Q: How does a small helical binder hold on to a surface where greasy side chains lie among charged ones? That is the problem posed by this site on a response regulator from Sphingomonadales.

Target: MSTHSISLLLVGIEGSEFRLAAEMARANGADVSTADTVDAALTHLRTHGADLVMIDICLDAISFLERMRSERLSAPVIACGIDAPARLAVAAIHAGARDYLPLPPEAELIAAAIQTFANRMAAPIEIEALVGHTVADVERELILQTLERCHGNRTSASTILGISVRTMRNKLRTFIEAGIPVSPAA

Starting binder: ESLVDRFIRRAEAIPRDYDLGTFGKLVFDLMRRLFRKALSRAKSEAEKERLARNYFRESILFAARAQQ

Structure prediction before any mutation:
Amino acid sequence: MSTHSISLLLVGIEGSEFRLAAEMARANGADVSTADTVDAALTHLRTHGADLVMIDICLDAISFLERMRSERLSAPVIACGIDAPARLAVAAIHAGARDYLPLPPEAELIAAAIQTFANRMAAPIEIEALVGHTVADVERELILQTLERCHGNRTSASTILGISVRTMRNKLRTFIEAGIPVSPAA
Amino acid sequence: ESLVDRFIRRAEAIPRDYDLGTFGKLVFDLMRRLFRKALSRAKSEAEKERLARNYFRESILFAARAQQ
């Protein structure tokens, strides 16, 4: 039985960073196609589809994401940037990008992206730092440790953390749904 | 300016440029401390670049979530 490759569409103006990203992706078993404009990328998606799209954020990535949505093209999109302003990266995430990959690329980050979407995960890419923590892990630990110090008192913990009690309850509900133990309300 | 320093500078601009709230600033402070600890342990420039790139990437993801 032949091995199925993940199809990756790289959308960006040709340059050493995007060529390096393509080479890293191919080394990880991806079948890489390229497009140098948003219009060419949309044409490719209409005719061939893709399992993953990586787009240079400076190529009007937000418009690209909006046009994909209006055309009901559902491929996951990762925004990439060399020197793009941070606000464009944040806006791309708000527009529906699954993740942001700063360039120049790194092989482990490319490999993780390919593996994440080869497994059809809906979540952002999980990259283990040397410390092993994501921002979500840090947030959860801060909440749970503060709640413990307050003996389960959600109002007191909320005051210490500077969040509303409603926000605290919503975050704790999310932890409970993920199977993380939470002390009963005091 | 090195790639490491550029990623760090850009990551640390996030809490200045976005209103993360009191809680968000605490989360960012902890993330920064974990990053600095990992950076001090790093043995190569490539490892420092990987850590700094991810620190910036995580700061972007955090800011996006905080603004939703």

A: It has to cover the nonpolar patches without stranding charges away from water. The binder's first helix lies by the target's loops around Asp83 and Pro102, its second by Val138 and Leu142, and its third runs from Glu106 to His94. All structures and binding effects here come from computer prediction, not measurement.

Q: What would you expect the binder substitutions Leu26Phe and Leu61Lys to do to binding? Leu26, in the second helix, grazes the target's Leu142 and Leu161; Leu61, in the third, rests on its Ile93 and Asp99.

A: They are predicted to weaken it greatly. No reliable pose emerges, so contacts cannot explain it, though a charge beside Ile93 could be costly. The starting binder remains the current lead.

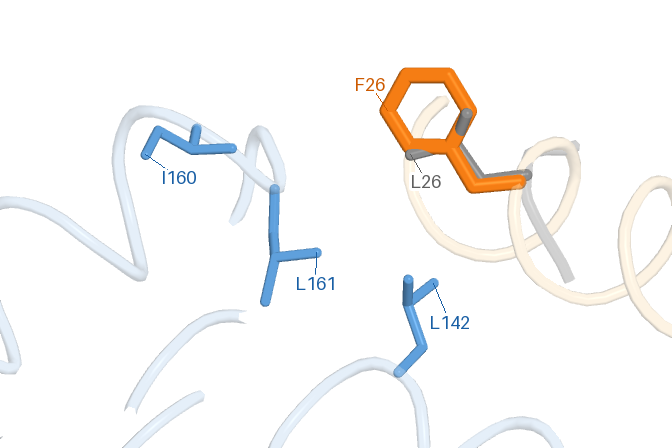
Leu26Phe near Leu142, Ile160 and Leu161, with the old side chain gray, the new one orange and target residues blue. Throughout, dashed lines are the polar contacts of just the one model drawn; the discussion ignores those that don't recur across predictions.

Q: Evaluate Asp17Leu with Tyr18Phe: better binder, worse or equivalent? Asp17, ending the first helix, has no steady partner, and Tyr18, in the following loop, touches the target's Val90.

A: A much better binder, by prediction, and now the current lead. Leu17 makes a backbone hydrogen bond with the target's Arg87, while Phe18 covers Ala86, Arg87 and Val90. Shedding a charge and a hydroxyl may suit this largely nonpolar patch, but the credit cannot be divided.

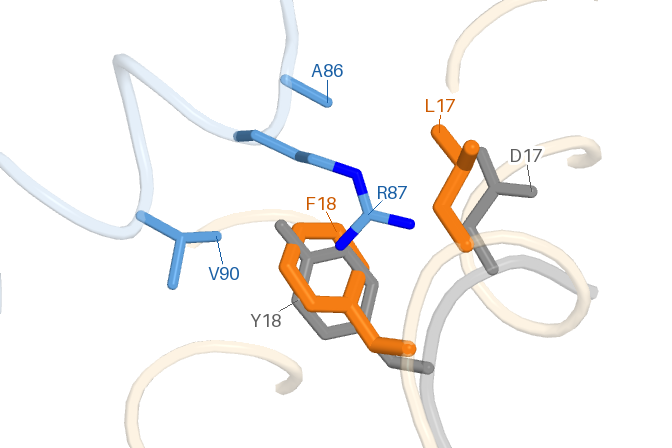
Tyr18Phe and Asp17Leu beside the target's Ala86, Arg87 and Val90.

Q: Do Arg53Tyr and Asn54Phe, in the third helix, make the binder stickier? Arg53 touches the target's Pro102, pairs with Glu106 and hydrogen-bonds to the Pro104 backbone. Asn54 brushes Leu130.

A: No, far less sticky in the model. Tyr53 lies against the target's Leu101, Pro102 and Leu109, and Phe54 against Glu126. The added packing apparently cannot replace arginine's polar bonds.

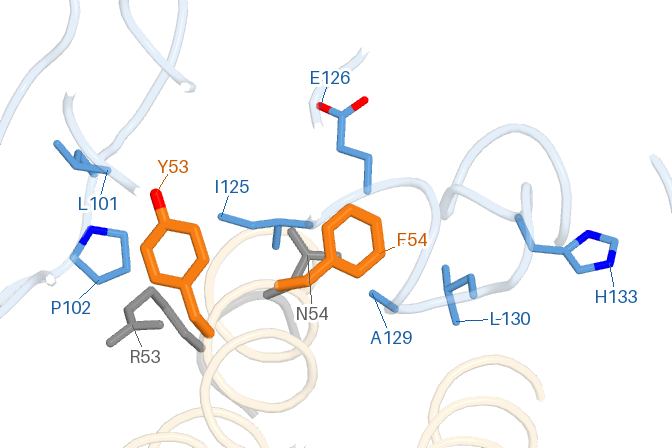
Arg53Tyr and Asn54Phe near the target's Leu101, Pro102, Glu126 and Leu130.

Q: What should Ile60Leu and Gln68Glu do? Ile60, in the third helix, sits on the target's Ala86, Ala89 and Tyr100, and the terminal Gln68 on His94.

A: They are expected to weaken binding sharply. Leu60 keeps the same partners, but Glu68 hardly reaches the target's His94 and the binder's Phe56 leaves Tyr100. Either the altered branching or the new charge could be responsible.

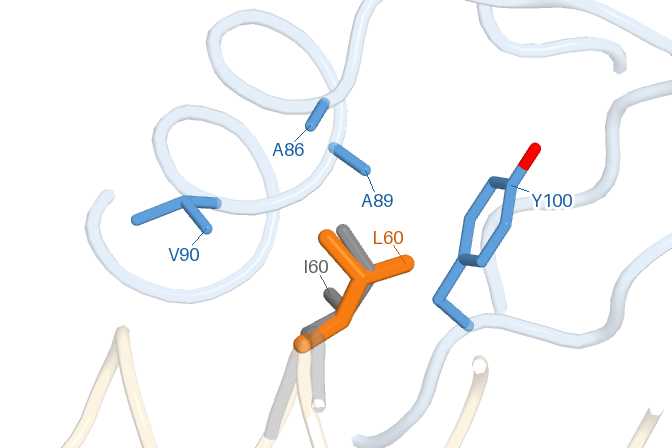
Ile60Leu among the target's Ala86, Ala89, Val90 and Tyr100.

Q: How do you rate Phe7Tyr with Glu58Ala? Phe7, in the first helix, meets the target's Pro102. Glu58, in the third, touches Thr134 and hydrogen-bonds to the Val135 backbone.

A: A worse binder, as predicted. Tyr7 keeps the target's Pro102 and adds a hydrogen bond to the Leu103 backbone, but Ala58 has no steady contact. Losing the glutamate may outweigh the new bond.

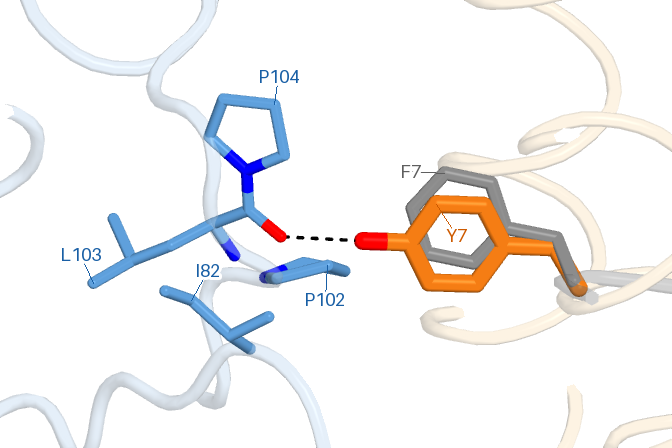
Phe7Tyr near the target's Ile82, Pro102, Leu103 and Pro104.

Q: Is the binder stickier with Arg57Tyr and Ala64Ser, both in the third helix? Arg57 forms a salt bridge with the target's Asp99 and lies along Pro102, Leu109 and Ile127. Ala64 touches Ile93 and makes a backbone hydrogen bond with His94.

A: No, it is predicted to be much less sticky, with no dependable pose. Tyrosine cannot balance the target's Asp99, and serine is polar company for Ile93, but these explanations are guesses.

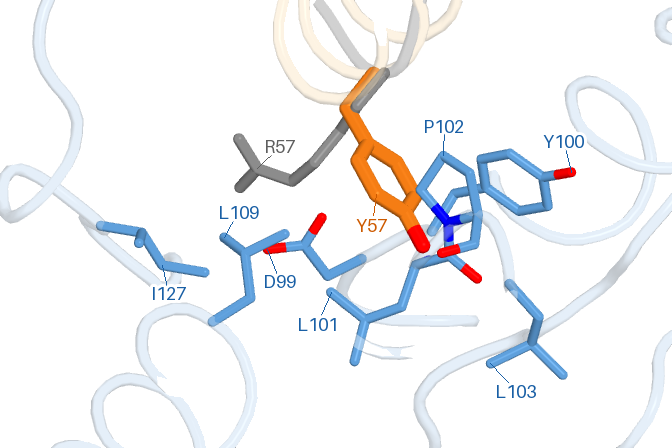
Arg57Tyr, laid onto the earlier design's pose, near the target's Asp99, Pro102, Leu109 and Ile127.

Q: What do you expect from Leu34Met and Phe62Ile? Leu34, in the second helix, contacts the target's His133, and Phe62, in the third, its Val135.

A: Binding is predicted to be far weaker. Met34 only skims the target's Val138. Ile62 still reaches Val135, but the binder's Glu58 loses its hydrogen bond there. Together they seem to loosen the fit along this stretch.

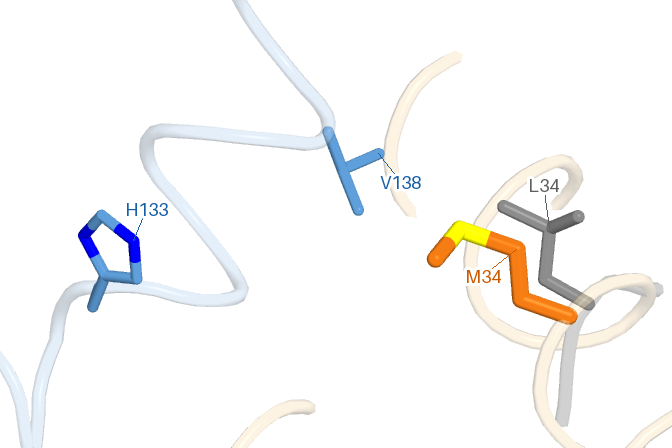
Leu34Met near the target's His133 and Val138.

Q: Are Arg50Ala and Leu61Val better, worse or equivalent? Both are in the third helix, Arg50 against the target's Glu106 and Leu130, and Leu61 against Ile93.

A: Much worse, by prediction. Ala50 scarcely meets the target's Glu106, and Val61 scarcely meets Ile93 and Asp99. Both seem too short, and alanine also removes a positive charge from an acidic neighborhood.

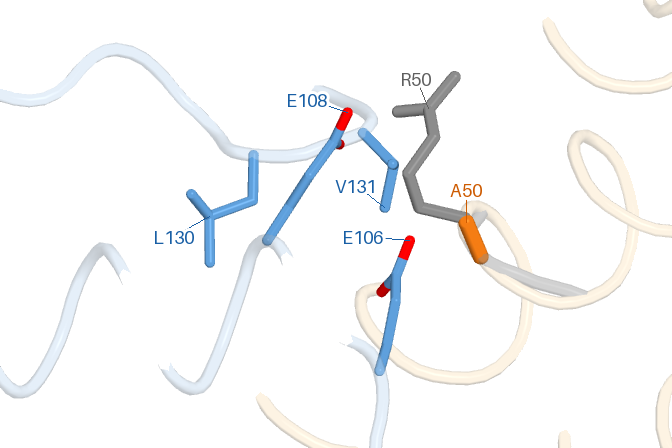
Arg50Ala near the target's Glu106, Glu108 and Leu130.

Q: Do Phe7Ile and Arg65Met add stickiness? Phe7 rests on the target's Pro102, while Arg65, late in the third helix, lightly touches Val135 and Glu139.

A: No, the modelled binder is less sticky. Neither new residue finds a steady partner, and the binder's Leu3 leaves the target's Pro104. Aromatic rings stack well on proline, which isoleucine may be unable to imitate.

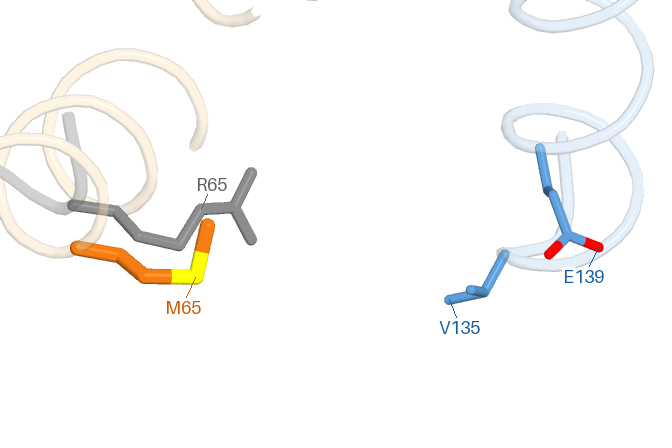
Arg65Met near the target's Val135 and Glu139.

Q: What would Leu26Trp and Arg50Ile do? Leu26 is just in reach of the target's Leu142 and Leu161, and Arg50 lies on Glu106 and Leu130.

A: They are predicted to weaken binding greatly. Trp26 gains packing on the target's Leu142, Ile160 and Leu161, and Ile50 keeps Glu106. However, the binder's Glu49 now sits near that acid, and its Met31 and Glu58 lose Val135. Repulsion may contribute, as may a bulky ring displacing its neighbors.

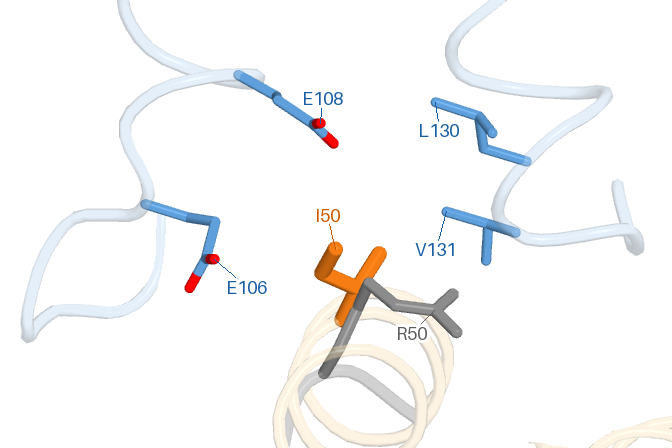
Arg50Ile near the target's Glu106, Glu108 and Leu130.

Q: Evaluate Phe18Leu with Arg50Glu. Phe18 covers the target's Ala86, Arg87 and Val90, and Arg50 again starts against Glu106 and Leu130.

A: A far worse binder in the prediction. Leu18 retains only the target's Arg87, and Glu50 puts a negative charge beside Glu106. Every design so far without Arg50 fares badly, suggesting its charge matters, though each carries another substitution.

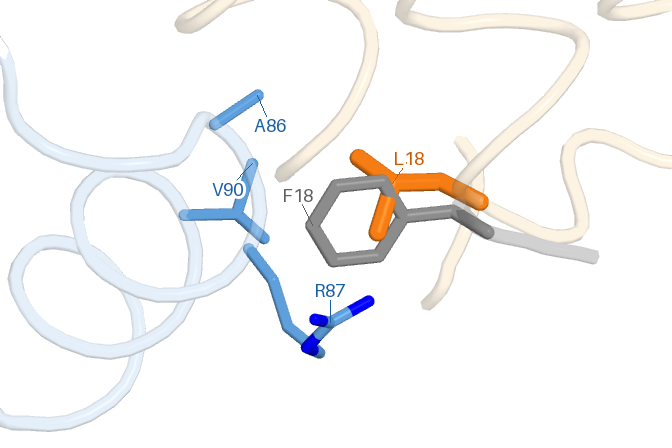
Phe18Leu beside the target's Ala86, Arg87 and Val90.

Q: Is it stickier with Leu17Phe and Phe18Leu, which swap the ring's position? Leu17 has its backbone bond with the target's Arg87, and Phe18 spans Ala86, Arg87 and Val90.

A: No, it is expected to be less sticky. Phe17 takes over the target's Ala86 and Arg87, and Leu18 touches Val90, but the backbone bond disappears. The patch seems better served by a ring at position 18.

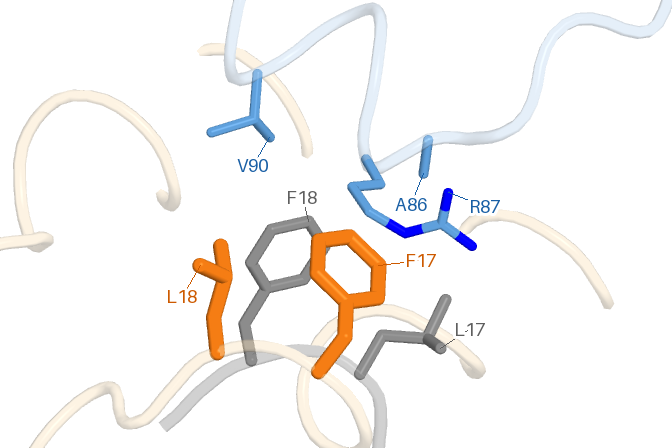
Phe18Leu and Leu17Phe beside the target's Ala86, Arg87 and Val90.

Q: What do you anticipate from Leu30Phe and Glu58Tyr? Leu30, in the second helix, touches the target's Val138, while Glu58 holds Thr134 and the Val135 backbone.

A: The predicted binding is much weaker. Phe30 reaches the target's Val138, Glu141 and Gln145, and Tyr58 meets Leu130. But the pose shifts, with the binder's Met31 and Phe62 leaving Val135 and Gln68 leaving His94. One ring, or the combination, may not fit the original arrangement.

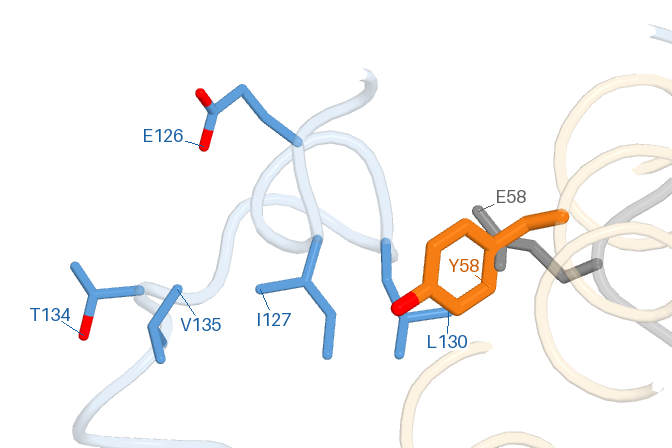
Glu58Tyr near the target's Leu130, Thr134 and Val135.

Q: Do Arg57Ile and Arg65Ile give a better, worse or equivalent binder? Arg57 pairs with the target's Asp99 and touches Pro102, Leu109 and Ile127; Arg65 grazes Val135 and Glu139.

A: A much worse one, by prediction, and the model settles on no trustworthy pose. That happens in both designs lacking Arg57, hinting that its charge and long chain help seat the binder.

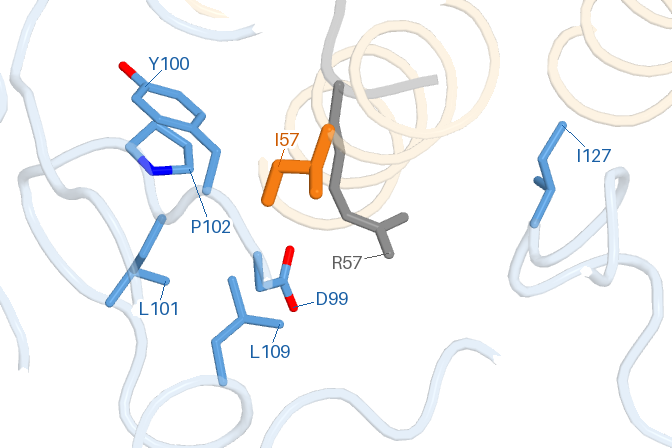
Arg57Ile near the target's Asp99, Pro102, Leu109 and Ile127.

Q: Do Phe7Leu and Phe18Met make it stickier? The rings they replace lie on the target's Pro102 and its Ala86, Arg87 and Val90 patch, respectively.

A: No, less sticky as modelled. Met18 keeps the same partners, but Leu7 loses the target's Pro102, and the binder's Glu58 lets go of Thr134 and Val135. Leucine, like isoleucine, seems a poor stand-in for the ring at position 7.

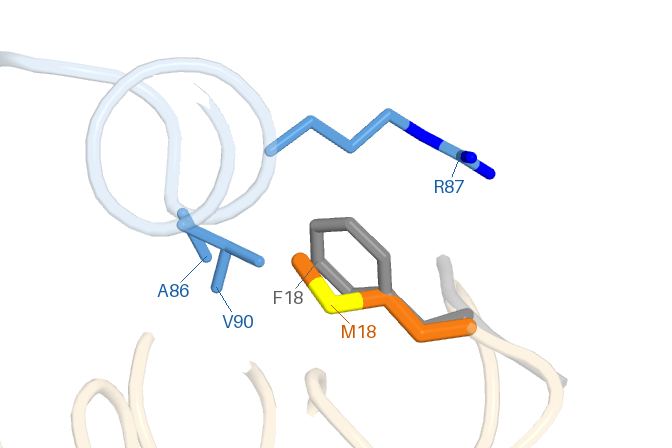
Phe18Met beside the target's Ala86, Arg87 and Val90.

Q: What would you expect of Arg10Met and Leu34Arg? Arg10, in the first helix, touches the target's Asp83 and hydrogen-bonds to the Ile82 and Ala84 backbones. Leu34 rests on His133.

A: Little change in binding is predicted, so the current lead stays. Met10 barely reaches the target's Ile82 and Asp83, while Arg34 forms a salt bridge with Glu141. A gain may offset a loss, or neither may matter much.

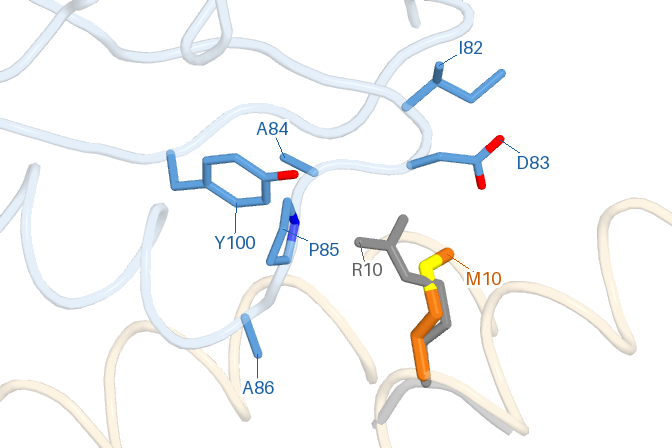
Arg10Met near the target's Ile82, Asp83 and Ala84.

Q: How would you judge Leu30Phe with Gln67Thr? Leu30 sits on the target's Val138, and Gln67, ending the third helix, just brushes His94.

A: A better binder by prediction, and it becomes the current lead. Phe30 spans the target's Val138 and Glu141, and Thr67 hydrogen-bonds to His94. Either gain could help. The binder's Glu58 loses Thr134 and Val135, so those contacts appear dispensable here. Since Phe30 is tolerated, Tyr58 looks the likelier cause of the earlier shift.

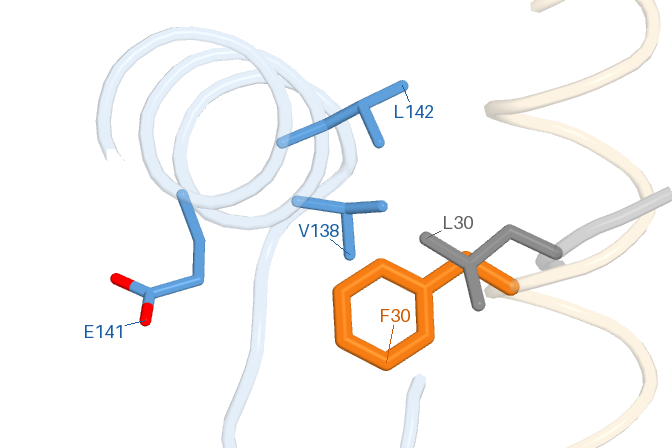
Leu30Phe near the target's Val138, Glu141 and Leu142.

Q: Is the binder stickier with Phe30Leu and Phe62Ile? Phe30 lies on the target's Val138 and Glu141, and Phe62 on Val135.

A: No, it is predicted to be less sticky. Leu30 only skims the target's Val138 and Leu142, and Ile62 has no steady contact. Both rings may supply useful reach, but with position 62 changing too, Phe30's own contribution stays uncertain.

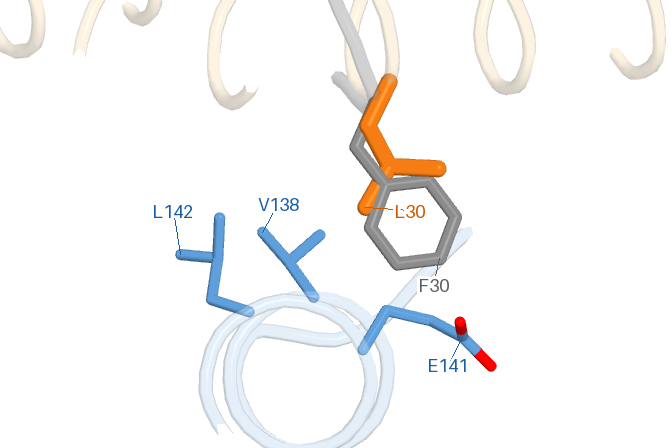
Phe30Leu near the target's Val138, Glu141 and Leu142.

Q: Which design comes out best overall?

A: The one carrying Asp17Leu, Tyr18Phe, Leu30Phe and Gln67Thr, predicted to bind far better than the starting binder, with a confidently modelled interface.

Final binder: ESLVDRFIRRAEAIPRLFDLGTFGKLVFDFMRRLFRKALSRAKSEAEKERLARNYFRESILFAARATQ

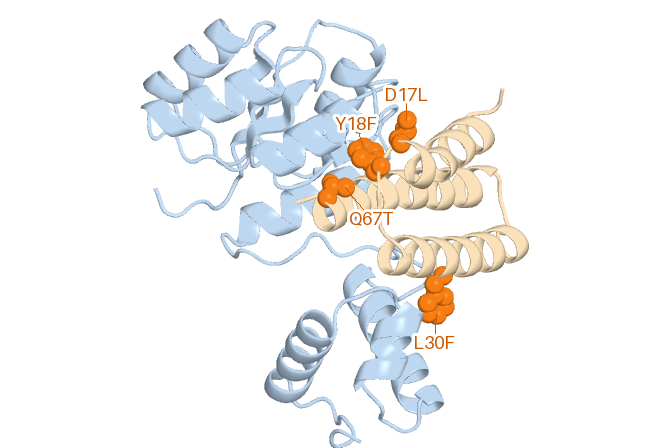
The final complex, with the target pale blue, the binder pale orange and side chains that differ from the start as orange spheres.

Q: What does this target want from a binder?

A: The predictions favor nonpolar side chains with enough reach, flanked by arginines facing the target's acids. Substitutions come in pairs, so individual preferences are inferred.

On the binder, they favor Phe7 on the target's Pro102, Leu17 and Phe18 by its Ala86, Arg87 and Val90, Phe30 on its Val138 and Phe62 on its Val135. Ile60 and Leu61 cover the target's surface from Ala86 to Ile93. The binder's Phe23 also packs on the target's Leu142 and Leu161, though no design varies it.

Among polar contacts, they favor the binder's Arg50 and Arg53 by the target's Glu108 and Glu106, Arg57 by its Asp99, and Thr67 hydrogen-bonded to its His94. The binder's Arg10 looks more negotiable, at least when Arg34 comes in.

They disfavor trading the third helix's arginines for nonpolar residues, putting an acid near the target's Glu106, shrinking the binder's phenylalanines, and shortening or charging Leu61. Rings at positions 26, 53, 54 and 58 all appear in designs predicted to bind much worse, so added bulk is favored only where the rest of the interface can stay seated.